# Fitting an antibody Fv to nucleoid-associated protein IPV69_06990

The site on the bacterial nucleoid-associated protein IPV69_06990 poses a mixed chemical problem. A glycine-rich turn offers little but backbone, a neighbouring loop carries both positive and negative charges, and a helix sets acidic side chains beside nonpolar ones. An antibody must bury the nonpolar surface while finding partners for the polar groups it covers.

Target sequence: MPAMLAKARELQEKMKTMQEELVRRTVTAEAGGGMVEATCNGKMELVKLRIDKSKVDPNDTELIEDLTVAAVHAAQVKAANMAKAEMERIAGSLGLPPGVLPGM

Starting Fv: VH: QVQLQQSGPGLVKPSQTLSLTCGISGDSKSIRRSFWNWLRQSPSRGLEWLGRTPFPTGKGNDYAVSMKSRITINPDTSRNQFSLQLNSVTPEDTAVYYCAREAFAISPYFHDIIDVWGRGTLVTVSS VL: QSVLTQPPSASGTPGQRVTISCSGSSSIIEDNAVNWYQQVPGKPPKLLIYYNNKRPSGVSDRFSGSKSGTSASLAISGLQSEDEADYYCEASDLRLKRLVFGGGTKLTVL

This is the structural model for those sequences.
Amino acid sequence: MPAMLAKARELQEKMKTMQEELVRRTVTAEAGGGMVEATCNGKMELVKLRIDKSKVDPNDTELIEDLTVAAVHAAQVKAANMAKAEMERIAGSLGLPPGVLPGM
Amino acid sequence: QVQLQQSGPGLVKPSQTLSLTCGISGDSKSIRRSFWNWLRQSPSRGLEWLGRTPFPTGKGNDYAVSMKSRITINPDTSRNQFSLQLNSVTPEDTAVYYCAREAFAISPYFHDIIDVWGRGTLVTVSS
Amino acid sequence: QSVLTQPPSASGTPGQRVTISCSGSSSIIEDNAVNWYQQVPGKPPKLLIYYNNKRPSGVSDRFSGSKSGTSASLAISGLQSEDEADYYCEASDLRLKRLVFGGGTKLTVL
């Protein structure tokens, strides 16, 4: 009982720290061989978008829009995977089975 | 559905320019969502990437470092094709040359891939 | 000497499982997706595996890919005579704006 309560507190503190760190960590993904680059933080929030003016036809707005959606989606997938890996690392350090943490 | 048709001479003399053309058939959206690549293959060097161009702009081409001084890849939007020019060839440039389509990833689960290849053109550089 | 290193040859008998390795730097293998191409003699290369472990439509589930650290691997289970071909790994080096191919592995089916 006391050992389980101590582990629960440790999990709570580790999760809080992880969530604070995820906001500061970023991942970057590209679409169209680098024509569009998107950067998200660990909370899947878009923080930067870059369009390569040397490759892109500025009049092809449909392509730019499609590549932007693809790059942002790819960055969000990377961010989700990063958060999942951090949750699994915390669970492993405490001896918990995978998938026990909130958000699975 | 993208298809590629290669054309060009099979014999080039040393110091001259190798010129190849690759015709593209497919819908306009698929063509604009691709890089258009040239590669070559020889027994001594295997499969070697030469460069790529976005279509239709032809701006921001990427070339292999070893080729940058001699290579040009150009789209021709009026004919839906793209070309390879390789200057100052030597017998070491003898290879089967391929054009290839590199499809852009439009899904977060994909990366850019070469999914369509031309049949190849053997180019021999000899006097 | 290639940025991606493959064994020059591999062999197996029908029904066996064969693996072909592809190794490189972390900036190439670990940081980027790895693709695999099959080339039957006399034909152009064909996409076999993309994004480390995904199969395009029409490719048998006997082919599988994996990646760990600085090494990628292509596995062929239930080896068949038509699997005799050259196999190339490839990575898109987004930082340097290039495609990088391995030297190729000639697979012989004994």

All structures and binding effects here are computed, and however plausible, none has been measured. Numbering is sequential along each chain. Antibody residues are labelled VH or VL, and all others belong to the target. Each mutant is compared with the parent sequence, the best design up to that point.

## 1. VH F104I

The F104I mutant ranks higher and becomes the parent sequence. In CDR-H3, VH Phe104 lies against Gly32, Met35 and Leu67; isoleucine keeps only the first two. Nearby, VH Pro54 gains contact with Lys55, VH Thr57 with the Ser54 backbone and VH Pro108 with Ala70, although VH Arg33 loses its salt bridge to Asp66. The smaller side chain may let the surrounding loops settle more closely.

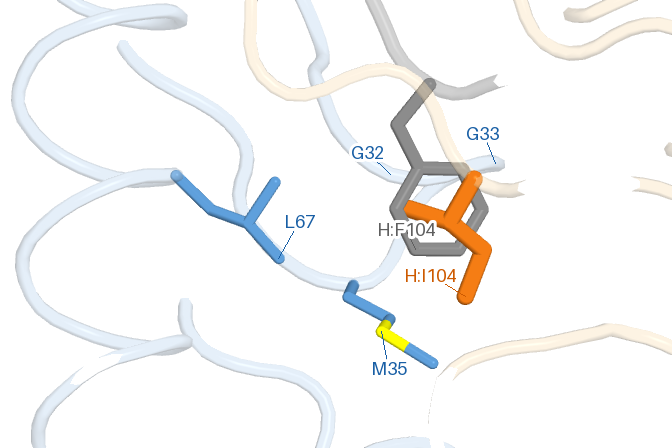
VH F104I near Gly32, Gly33, Met35 and Leu67, with the old side chain gray, the new one orange and target residues blue. Only one of the repeated predictions is pictured each time, with dashes for its possible hydrogen bonds; the text goes by what most predictions agree on, which may be fewer bonds.

## 2. VH F110Y

With F110Y, predicted affinity is essentially unchanged, and the parent sequence stays. Neither ring makes lasting contact with the target from this CDR-H3 position, so the added hydroxyl has no partner there.

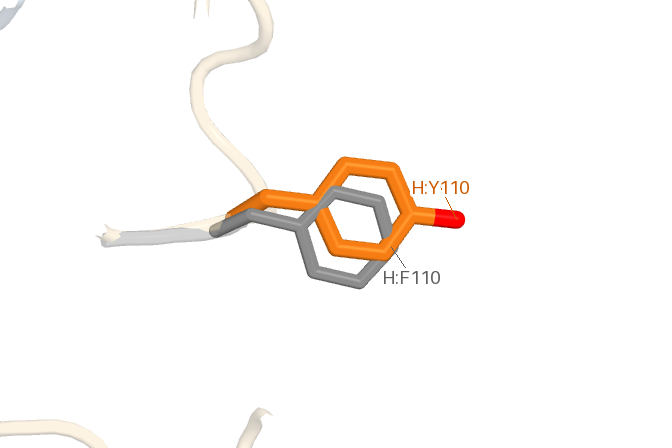
VH F110Y, with no target residue close enough to draw.

## 3. VH F35D + G60R

F35D + G60R ranks far lower and yields no reliable model of the complex. In the parent sequence, VH Phe35 of CDR-H1 covers Gly33 and Met35, while the backbone of VH Gly60 in CDR-H2 hydrogen-bonds to Ser54 and Lys55. Aspartate would put a charge on nonpolar surface, and arginine could crowd a close backbone approach. Either may be responsible.

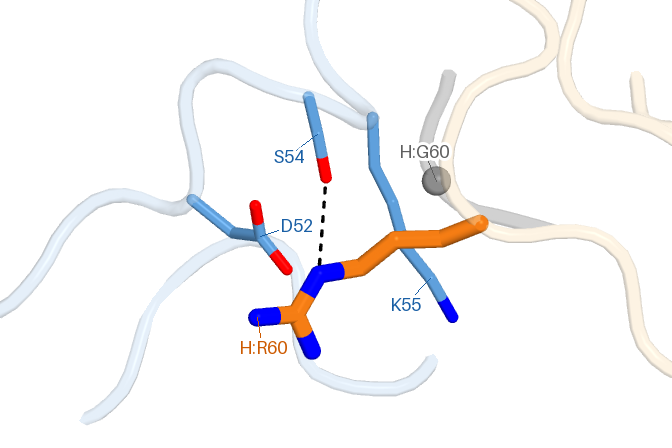
VH G60R beside Asp52, Ser54 and Lys55.

## 4. VH R33V + P54D + G60W

Predicted affinity is far lower for R33V + P54D + G60W, and the binding geometry is uncertain. VH Arg33, in CDR-H1, pairs with Asp60 and Glu62 and touches Leu63; valine cannot form those salt bridges. The other changes replace VH Pro54, a CDR-H2 contact for Lys55, and again put bulk at VH Gly60. Their effects cannot be separated.

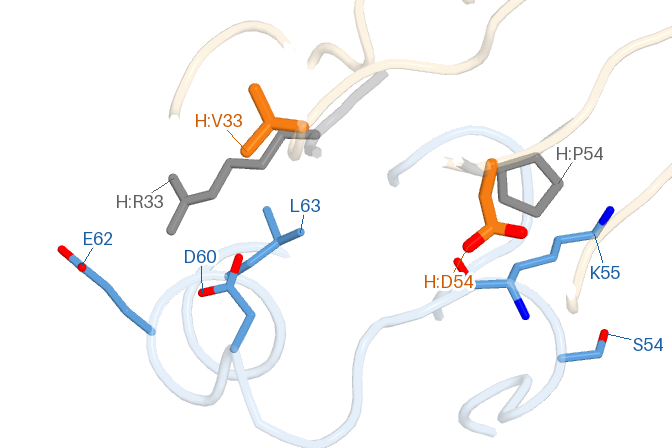
VH R33V + P54D, laid onto the earlier design's pose, near Ser54, Lys55, Asp60, Glu62 and Leu63.

## 5. VH F35S + Y109V

The F35S + Y109V mutant also ranks far lower, with no dependable placement on the target. It removes two rings, that of VH Phe35 over Gly33 and Met35 and that of VH Tyr109, in CDR-H3, against His73. The smaller replacements probably cover less surface.

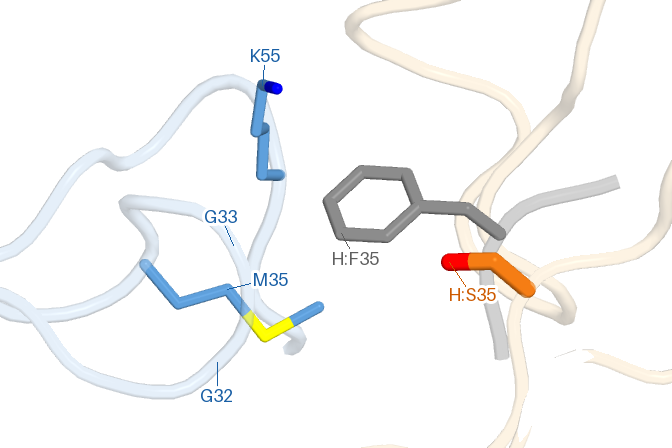
VH F35S near Gly32, Gly33, Met35 and Lys55.

## 6. VH R32Y + F35N + Y109F

For R32Y + F35N + Y109F, predicted affinity is lower and the pose is again unresolved. VH Arg32, in CDR-H1, has no stable contact to lose, and phenylalanine preserves the ring that faces His73. Suspicion therefore falls on polar asparagine replacing VH Phe35, though that change is not isolated.

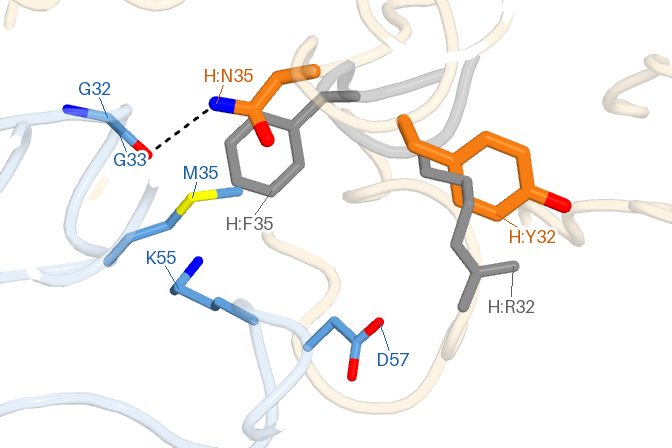
VH F35N and R32Y near Gly32, Gly33, Met35, Lys55 and Asp57.

## 7. VH R33K + P54K + K59R

R33K + P54K + K59R ranks far below the parent sequence, and no trustworthy complex emerges. Lysine keeps the charge of VH Arg33 but lacks its broad guanidinium group for engaging Asp60 and Glu62. Replacing VH Pro54 may bring a positive charge against Lys55, while K59R alters a CDR-H2 contact with Ser54. Any of these could contribute.

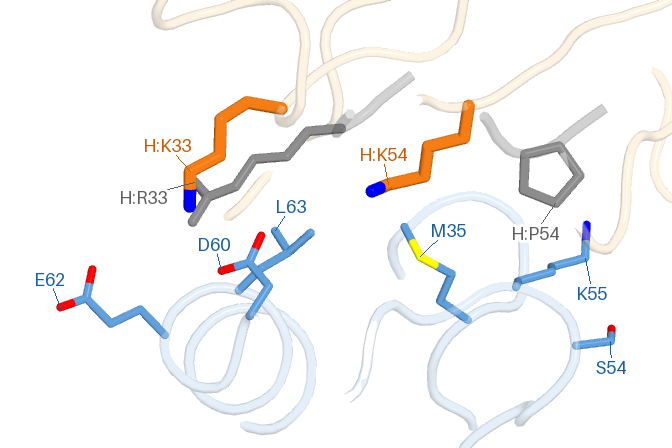
VH R33K and P54K near Met35, Ser54, Lys55, Asp60, Glu62 and Leu63.

## 8. VH P56I + T57S

Predicted affinity is higher with P56I + T57S, and both CDR-H2 changes are carried forward. Whereas VH Pro56 touches Asp57, isoleucine rests on Lys55 and Val56. VH Ser57 only grazes Ser54, giving up threonine's hydrogen bond to that backbone, but VH Arg52 gains one to the Gly33 backbone. Better nonpolar packing on the loop is a reasonable explanation, although neither change is tested alone.

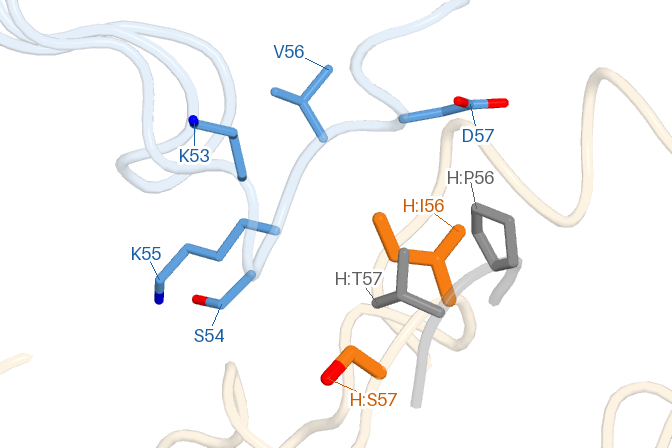
VH P56I + T57S beside the target loop from Lys53 to Asp57.

## 9. VH F35L + I113A

F35L + I113A ranks about level with the parent sequence and is not kept. VH Phe35 now contacts Gly33, Met35 and Lys55, whereas leucine only brushes Gly32, Gly33 and Met35. In CDR-H3, VH position 113 has no persistent contact with either side chain. VH Arg52, Pro108 and Asp112 each lose a contact, without evident cost. Set beside the aspartate, serine and asparagine mutants, this suggests that nonpolar character matters more than aromaticity at VH position 35.

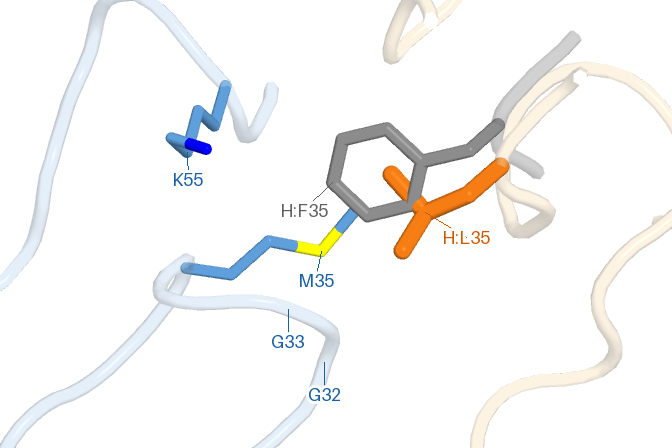
VH F35L near Gly32, Gly33, Met35 and Lys55.

## 10. VH F110Y

Repeated on the current parent sequence, F110Y again leaves predicted affinity about the same and is set aside. Neither phenylalanine nor tyrosine steadily engages the target.

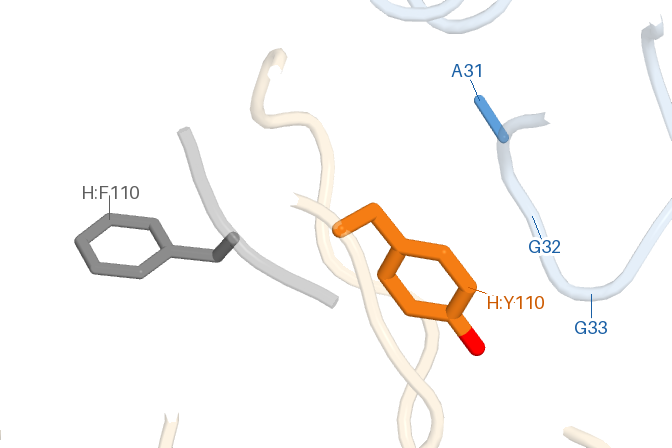
VH F110Y near Ala31, Gly32 and Gly33.

## 11. VH P108D + F110Y + I113A

The P108D + F110Y + I113A mutant ranks higher and becomes the parent sequence. VH Asp108 gives up proline's contacts with Ala70 and His73, and VH Ala113 remains unengaged. VH Tyr110, however, now lies along Leu63, Asp66, Leu67 and Ala70, hydrogen-bonds to Asp66 and forms a backbone-to-backbone hydrogen bond with Gly32.

Around it, VH Asp112 shifts from Gly32 to Gly33 and approaches the like-charged Glu30. VH Arg52 loses its bond to Gly33 but also escapes the positive charge of Lys55. Because F110Y alone is neutral, the gain appears to need one or both accompanying changes. Removing proline may free CDR-H3 to bring the tyrosine onto the helix.

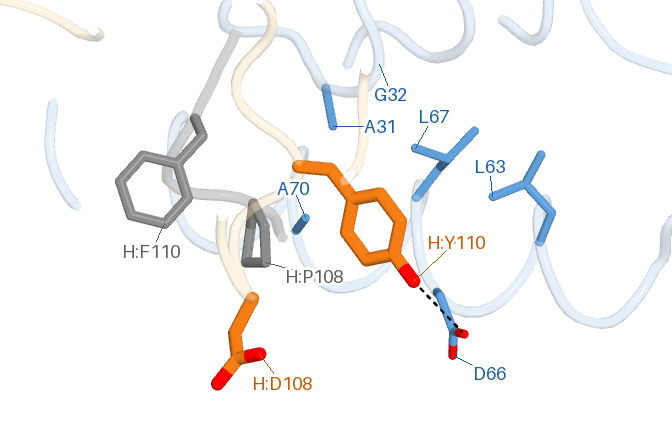
VH F110Y and P108D, with the old binder laid onto the new pose, near Ala31, Gly32, Leu63, Asp66, Leu67 and Ala70.

## 12. VH R33H + P54V

With R33H + P54V, predicted affinity is lower. Histidine keeps the Leu63 contact of VH Arg33 but reduces the salt bridge with Asp60 to a hydrogen bond. Valine touches Lys55 as proline does. VH Tyr110 also leaves Leu63, and VL Lys97 comes near the like-charged Lys55. The lost ion pair is a likely cause, though perhaps not the only one.

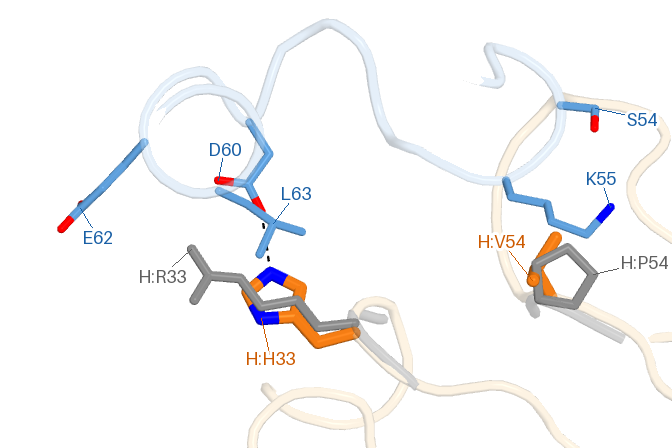
VH R33H + P54V near Ser54, Lys55, Asp60, Glu62 and Leu63.

## 13. VH Y110H

Y110H ranks lower. Histidine makes only a glancing contact with Ala70, losing the rest of tyrosine's helix packing and both hydrogen bonds, and VH Asp112 leaves Gly33. In this parent sequence, the shorter, more polar ring seems unable to span the nonpolar patch and reach Asp66.

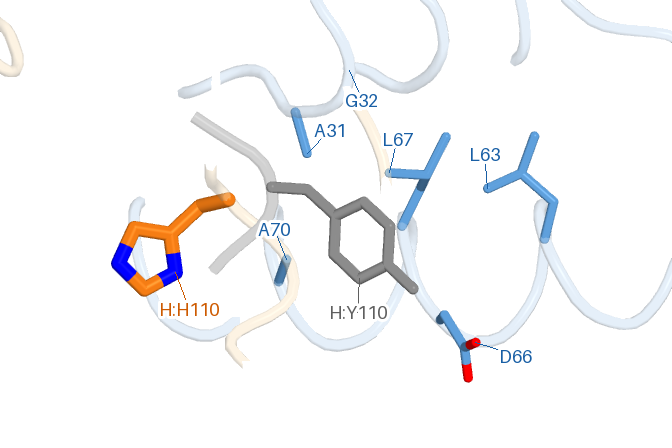
VH Y110H near Ala31, Gly32, Leu63, Asp66, Leu67 and Ala70.

## 14. VH Y109E

Predicted affinity hardly moves with Y109E, so tyrosine is retained. Glutamate abandons the His73 contact, and VH Tyr110 loses its backbone bond to Gly32. VH Arg52 regains its bond to Gly33, along with its proximity to Lys55, and VH Asp112 returns to Gly32. The His73 contact looks dispensable, which points towards F35S as the costlier change in mutant 5.

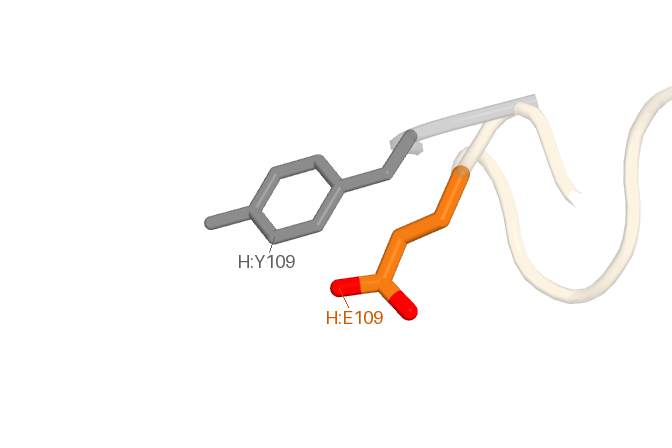
VH Y109E, with the old binder laid onto the new pose and no target residue close enough to draw.

## 15. VH R33Q

The single change R33Q ranks far lower. Glutamine still touches Leu63 but cannot form the salt bridge to Asp60. Although VH Asp112 gains a hydrogen bond to the Gly33 backbone, VH Tyr109 leaves His73, and VH Tyr110 loses both Leu63 and its bond to Gly32. This mutant isolates the value of VH Arg33, whose ion pair may also steady CDR-H3 against the target.

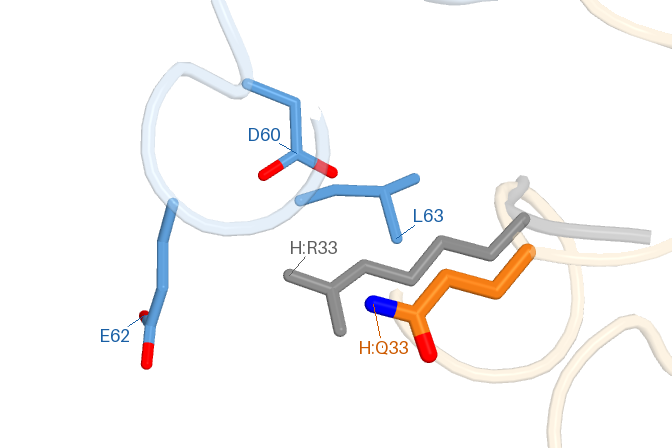
VH R33Q near Asp60, Glu62 and Leu63.

## What the predictions favor

The best design is mutant 11, which carries VH P56I + T57S + F104I + P108D + F110Y + I113A. Its predicted affinity is far higher than that of the starting Fv, and its interface is modelled with moderate confidence.

Final Fv: VH: QVQLQQSGPGLVKPSQTLSLTCGISGDSKSIRRSFWNWLRQSPSRGLEWLGRTPFISGKGNDYAVSMKSRITINPDTSRNQFSLQLNSVTPEDTAVYYCAREAIAISDYYHDAIDVWGRGTLVTVSS VL: QSVLTQPPSASGTPGQRVTISCSGSSSIIEDNAVNWYQQVPGKPPKLLIYYNNKRPSGVSDRFSGSKSGTSASLAISGLQSEDEADYYCEASDLRLKRLVFGGGTKLTVL

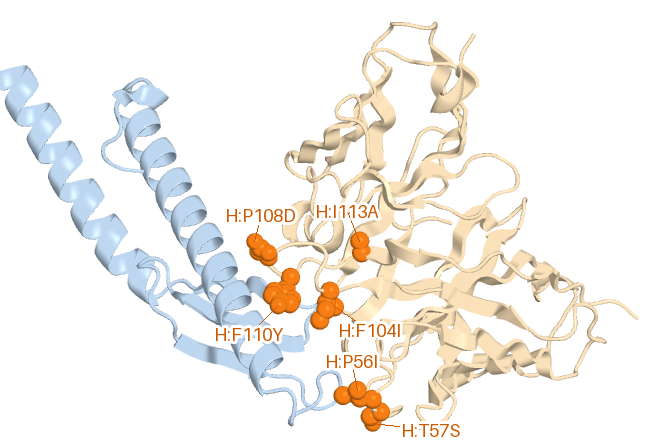
The final complex, with the target pale blue, the binder pale orange and side chains that differ from the start as orange spheres.

The predictions favor arginine at VH 33, paired with Asp60, and tyrosine at VH 110, lying on the helix and bonding to Asp66. The tyrosine engages only in the company of P108D and I113A. Around the glycine turn and Met35, the preference is for nonpolar side chains: isoleucine at VH 104 and phenylalanine at VH 35, where leucine appears tolerable.

Along the charged loop, the favored arrangement has VH Pro54 and Ile56 packing on Lys55, with VH Gly60 offering it a backbone hydrogen bond. Salt bridges from VH Arg32 to Asp57 and from framework VH Asp62 to Lys55, and the packing of VL Leu94 on Glu30, round out the model, though none is probed alone. VH 109 appears more permissive.

The clearest changes to avoid are losing VH Arg33 and putting histidine at VH 110. Polar residues at VH 35, charges at VH 54 and bulk at VH 60 also look unfavorable, but that evidence comes only from mutants with several changes.